# Fitting a minibinder to a FAS1-like dehydratase domain

An exposed strand offers backbone hydrogen bonds, while the helices and loops beside it mix aromatic rings and prolines with polar groups. A binder has to satisfy both surfaces at once. Here the target is a FAS1-like dehydratase domain-containing protein from Priestia, and a 63-residue minibinder meets it with a strand and a helix. All structures and binding outcomes are computer predictions, not measurements.

Target sequence: MIDGKFSILITKQDVQEYANSVNEKEGIYFSEEDAKQHGFASIPLPPSMPFLFLKPKEVLFHGVVHRTQSFDYNQPLYIDTNYMCEYTFKEVKRRHGYIFYEQKLTIFSEKGNQVATCSSTLIKGERE

Starting binder: MTAEQVALLAEKLRREAEEFFRQLVRALGSDDLEMEQRFRLEVDDDGGDYSFTALIRYGYRRR

Predicted starting complex, target first:
Amino acid sequence: MIDGKFSILITKQDVQEYANSVNEKEGIYFSEEDAKQHGFASIPLPPSMPFLFLKPKEVLFHGVVHRTQSFDYNQPLYIDTNYMCEYTFKEVKRRHGYIFYEQKLTIFSEKGNQVATCSSTLIKGERE
Amino acid sequence: MTAEQVALLAEKLRREAEEFFRQLVRALGSDDLEMEQRFRLEVDDDGGDYSFTALIRYGYRRR
Repeated sequence: MIDGKFSILITKQDVQEYANSVNEKEGIYFSEEDAKQHGFASIPLPPSMPFLFLKPKEVLFHGVVHRTQSFDYNQPLYIDTNYMCEYTFKEVKRRHGYIFYEQKLTIFSEKGNQVATCSSTLIKGERE
Repeated sequence: MTAEQVALLAEKLRREAEEFFRQLVRALGSDDLEMEQRFRLEVDDDGGDYSFTALIRYGYRRR
């Protein structure tokens, strides 16, 4: 099992750049007041943003295709907040000439509570 | 999480995944790629705290 541990701290600017990339240009990502009006403590991270925190091994960079992407949330992620992340990457099976991989990012608050999980299933041709 | 937070974040995720899918189709030049999304909501025993899970699957009809 490959294991990586790191922390993240995302700024308002990071969120706004991400939001623009998914064609969102106003609302809770651009105004703390709007976010609070919708019941958030501050500007939350876009819920797909943890995809960018996945750090796949370079050896799998060529010819890898995403099959599934999963997000699991117990709490929102917020700007200007430190989170601790654990990354795992493993081969799960080989089938019909393909190798199937699973990567998983588990995100913890500073208190150690698991707040979110971001997981992917990837495939690659079996050629050596 | 509150119900309002979950509803908004789930809708944001739905829209974000759709935009990623459009960008992926454009980059790959493939019309055989399909996407499915599922959302599951869970509430604690007293009904006051929510969590959600979203699963996005890409269907690929051709090798």

## L55F

Binder Leu55, on the pairing strand, grazes target Thr68, Gln69 and Ser70. Does L55F improve predicted binding, or is it a liability?

Result: Neither; the candidate ranks about the same, and leucine stays. Phenylalanine only brushes target Gln69 and Ser70, so its ring probably adds little.

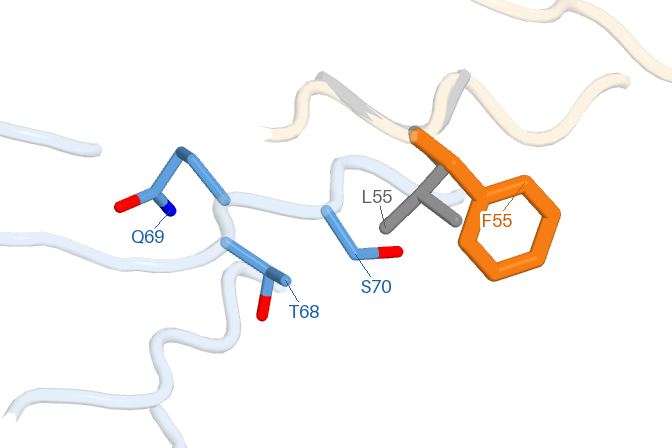
L55F near target Thr68, Gln69 and Ser70, with the old side chain gray, the new one orange and target residues blue. Throughout, dashed lines are the polar contacts of just the one model drawn; a bond that most other predictions lack is treated as absent in the text.

## L9K

Leu9, on the binder helix, rests against target Phe40, Pro47 and Pro76. What does L9K do to modelled binding?

Result: It impairs it severely, leaving no reliable pose. This nonpolar patch probably cannot accommodate a charge.

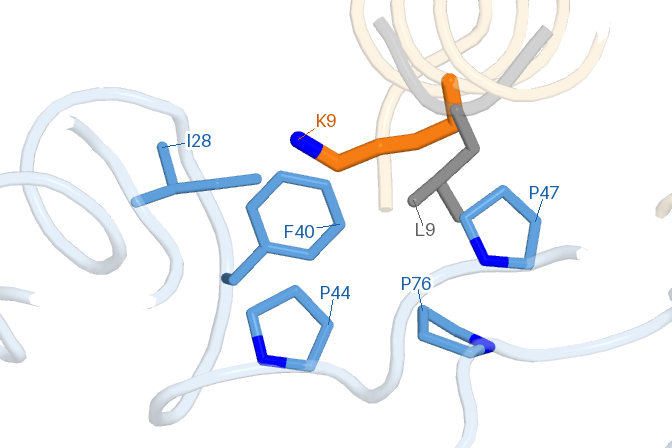
L9K laid onto the earlier design's pose, near target Phe40, Pro47 and Pro76.

## L13V

One turn along, binder Leu13 nestles against target Pro47, Ser48 and Phe71. Will L13V strengthen predicted engagement?

Result: No, it is far weaker, and the binder's placement is uncertain. Valine is shorter and less suited to helices, and either trait could matter.

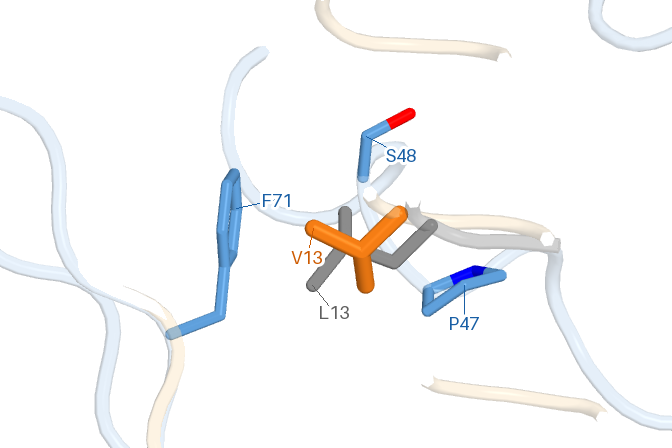
L13V beside target Pro47, Ser48 and Phe71.

## L13R

Arginine puts a long, charged side chain in place of the same leucine. Does L13R help computed binding or hurt it?

Result: It hurts, and no dependable pose emerges. Together with valine, this suggests that the site suits leucine's shape and nonpolar character.

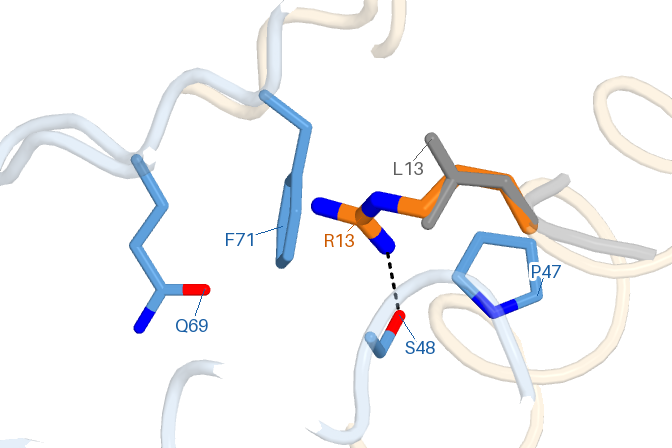
L13R beside target Pro47, Ser48, Gln69 and Phe71.

## F20M

The binder helix sets Phe20 against target Tyr18 and Val22. How does F20M affect predicted binding?

Result: It improves it greatly, making this the best design so far. Met20 touches only target Val22, and binder Arg15 loses its salt bridge to target Glu24. Those losses do not explain the gain, though flexible methionine may fit more easily than a rigid ring.

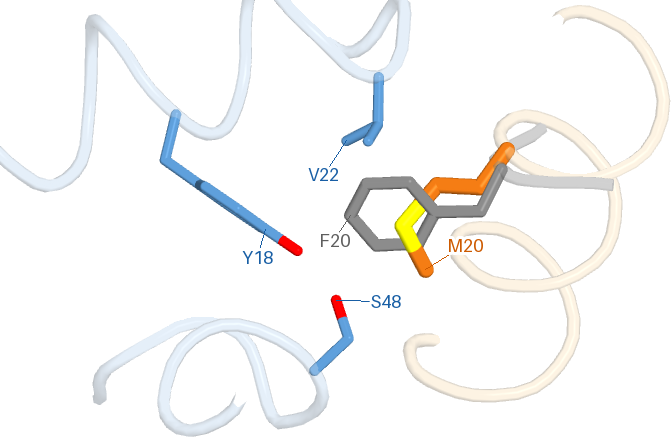
F20M beside target Tyr18, Val22 and Ser48.

## E19N

With Met20 carried forward, neighboring binder Glu19 touches target Val22 and Asn23. Will E19N tighten the modelled interaction?

Result: No, it weakens sharply. Asn19 still touches target Val22 and hydrogen-bonds to its backbone, while salt bridges form elsewhere and binder Glu4 and Leu8 lose some packing. These mixed changes offer no clear explanation.

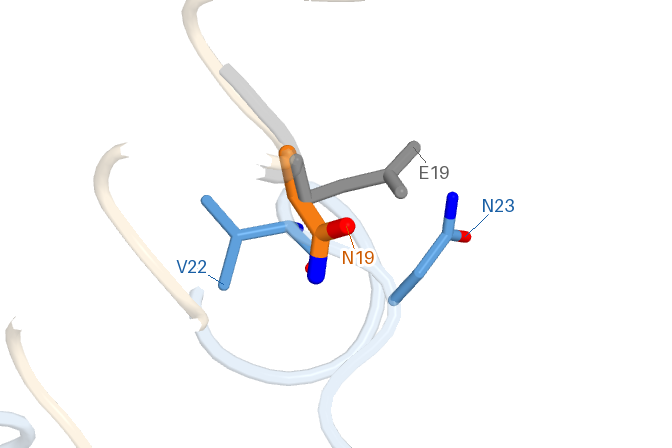
E19N beside target Val22 and Asn23.

## S51D

Ser51, on the binder strand, skims target Tyr73 and Asn74. Is S51D an asset to predicted binding, or a liability?

Result: A large liability, with no trustworthy pose. Aspartate's charge or its poor fit in strands may be responsible.

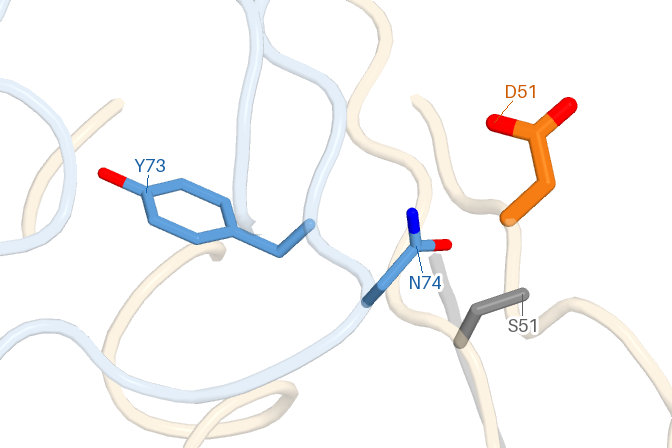
S51D laid onto the earlier design's pose, near target Tyr73 and Asn74.

## E16L

Glu16, on the binder helix, hydrogen-bonds to target Tyr29 and Ser48 and touches Pro46 and Pro47, but lies near the target's like-charged Glu24. What does E16L do to computed binding?

Result: It impairs it badly, and the pose is unresolved. Leucine cannot make those hydrogen bonds, which may matter in this particular version of the binder.

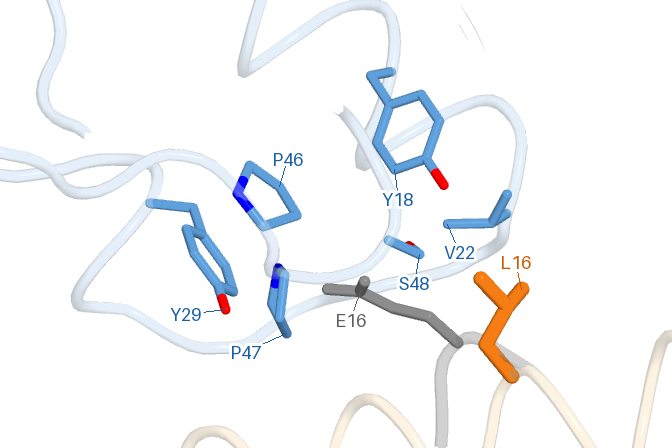
E16L among target Tyr29, Pro46, Pro47 and Ser48.

## Q23N

Farther along the helix, binder Gln23 hydrogen-bonds to the backbone of target Ser21. Is Q23N expected to engage the target more strongly?

Result: No, much less strongly. Asn23 hardly reaches target Ser21, suggesting that the shorter amide cannot span the gap.

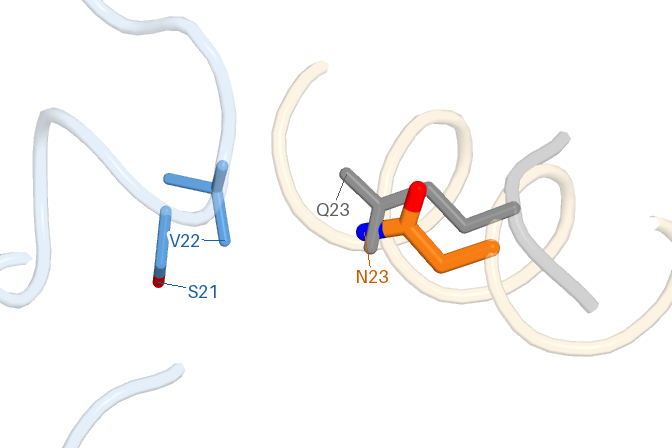
Q23N beside target Ser21 and Val22.

## M1L

Binder Met1, in the opening loop, lies along target Tyr73, Asn74, Gln75 and Pro76. Does M1L improve modelled binding or set it back?

Result: It is a major setback, with no convincing placement. Branched leucine may follow this surface less well than methionine.

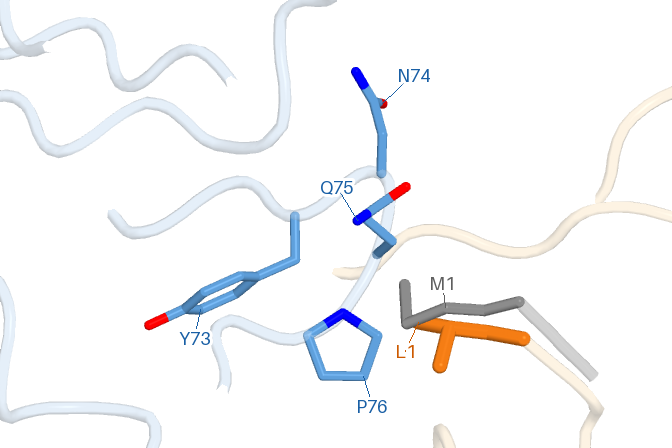
M1L beside target Tyr73, Asn74, Gln75 and Pro76.

## M1Y

Tyrosine offers that same stretch of target a ring and a hydroxyl. How does M1Y affect predicted binding?

Result: It impairs it. Tyr1 keeps methionine's partners and hydrogen-bonds to the backbone of target Gln75. Other polar contacts appear, but binder Leu8 leaves target Ile28 and Phe40, so the ring may disturb the helix's seating.

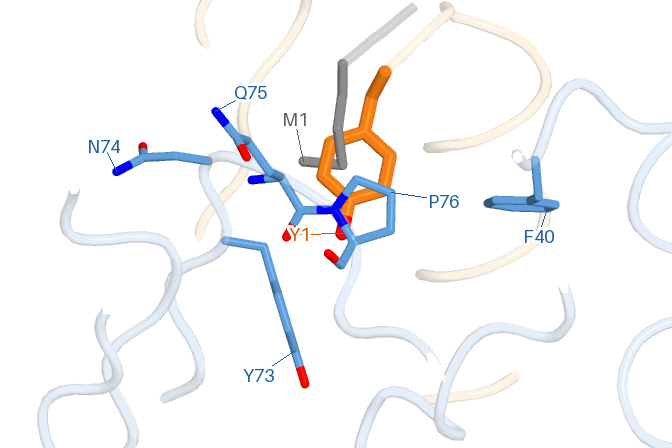
M1Y near target Phe40, Tyr73, Gln75 and Pro76.

## E19Y

Binder Glu19 still sits against target Val22 and Asn23. Will E19Y give stronger computed engagement?

Result: No, weaker. Tyr19 keeps both partners, but binder Gln23 loses its hydrogen bond to target Ser21, perhaps displaced by the bulky ring.

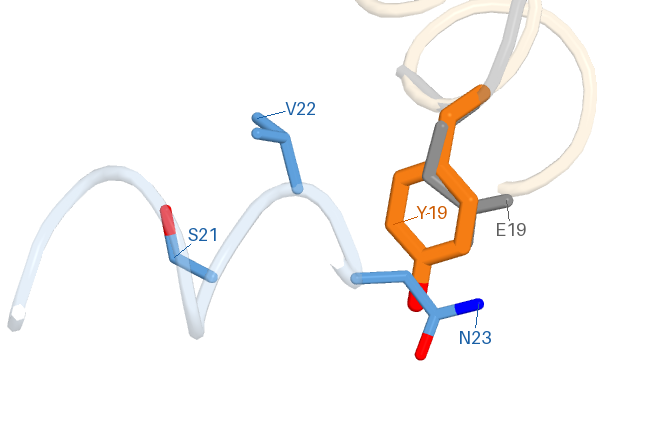
E19Y beside target Ser21, Val22 and Asn23.

## R57T

Arg57, on the binder strand, leans on target Thr68. Does R57T improve predicted binding, or is it a liability?

Result: It improves it, and joins F20M in the best design so far. Thr57 only brushes target Arg67 and Thr68. Some helix contacts lapse, but binder Met20 reaches target Phe51, and binder Tyr60 hydrogen-bonds to the backbone of target His66. Threonine favors strands and may help this one align.

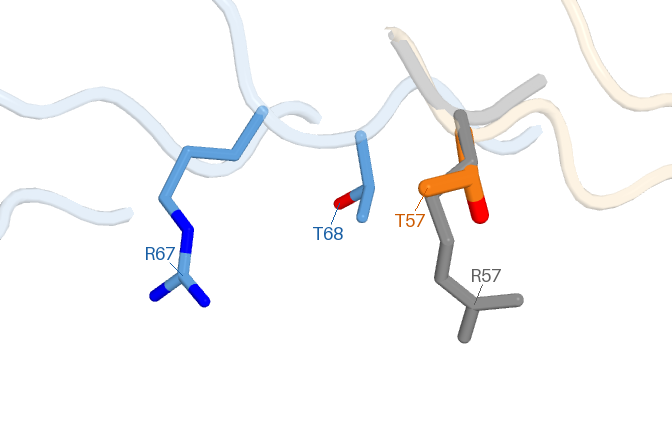
R57T beside target Arg67 and Thr68.

## S51T

Binder Ser51 remains in light contact with target Tyr73 and Asn74. What does S51T do to modelled binding?

Result: It has no clear effect, so serine stays. Thr51 rests on target Asn74 and binder Leu24 meets target Phe51, apparently to little benefit.

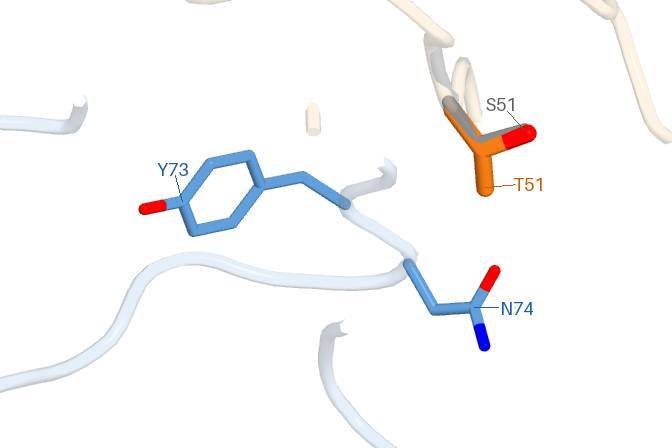
S51T beside target Tyr73 and Asn74.

## E16L alongside R57T

With Thr57 in place, binder Glu16 touches target Val22, Tyr29 and Pro46 and still hydrogen-bonds to Tyr29 and Ser48. Will E16L make this binder engage more strongly in the prediction?

Result: No, about as strongly, and glutamate stays. Leu16 contacts target Ser48 and Phe71, while binder Lys12 gains a salt bridge to target Glu26. These contacts and reduced repulsion may offset the lost hydrogen bonds, though why the substitution is tolerated only here is unclear.

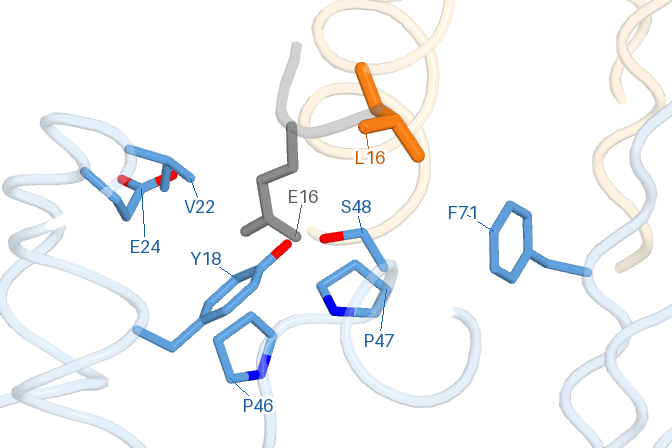
E16L among target Val22, Glu24, Ser48 and Phe71.

## K12S

Lys12, on the binder helix, forms a salt bridge with target Glu24 and touches Ile28, Tyr29 and Pro47. Does K12S help computed binding or hurt it?

Result: It helps, and this candidate becomes the best design so far. Ser12 keeps contact with target Tyr29 and Pro47 and takes over from binder Glu16 in hydrogen-bonding to Tyr29. A compact hydroxyl may suit this spot better than a long, mobile charge.

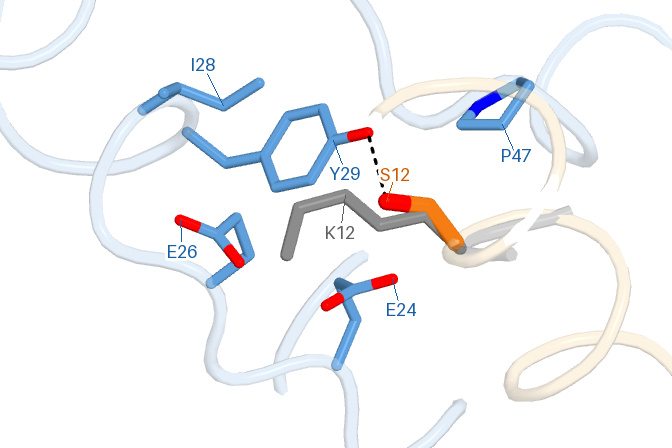
K12S among target Glu24, Ile28, Tyr29 and Pro47.

## Y60V

Tyr60, on the binder strand, covers target Val65 and His66 and hydrogen-bonds to the latter's backbone. How does Y60V affect predicted binding?

Result: It impairs it. Val60 makes no lasting contact with the target, probably for lack of reach. A new contact between binder Tyr58 and target Thr68 does not appear to compensate.

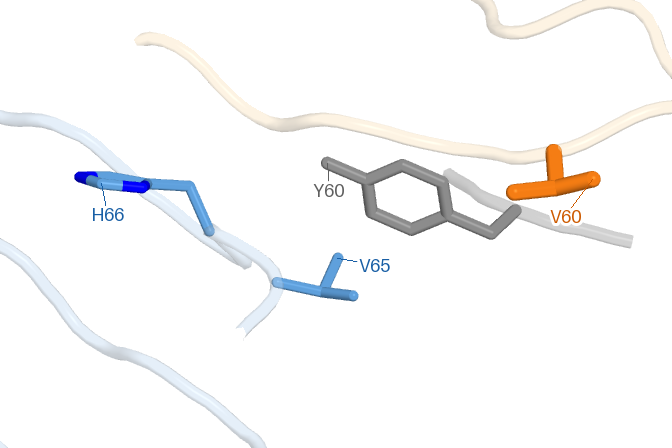
Y60V beside target Val65 and His66.

## F20M, R57T and K12S together

The best candidate overall carries these three substitutions, and its predicted binding is far better than the starting binder's.

Final binder: MTAEQVALLAESLRREAEEMFRQLVRALGSDDLEMEQRFRLEVDDDGGDYSFTALITYGYRRR

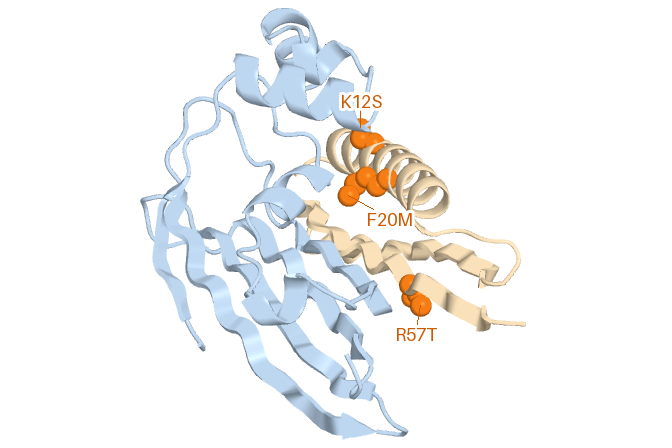
The final complex, with the target pale blue, the binder pale orange and the side chains from K12S, F20M and R57T as orange spheres.

## What this target wants

The predictions favor a binder strand whose Phe52, Ala54, Ile56 and Tyr58 pair backbone to backbone with target Tyr73, Phe71, Gln69 and Arg67. On that binder strand, threonine is preferred to arginine at 57 and tyrosine to valine at 60, while extra bulk from S51T or L55F adds nothing evident.

Beside the strand, they favor well-fitted nonpolar side chains: binder Met1 along target Tyr73 to Pro76, Leu9 against target Phe40, Leu13 against target Pro47 and Phe71, and Met20 against target Val22 and Phe51. Polar groups need suitable reach, with short Ser12 meeting target Tyr29 and longer Gln23 meeting target Ser21. Glutamate is the preferred residue tried at binder position 19, whereas the importance of binder Glu16 depends on the rest of the sequence.

The predictions argue against charge in place of binder Leu9 or Leu13, aspartate at 51, shorter side chains at 13, 23 or 60, and leucine or tyrosine in place of Met1.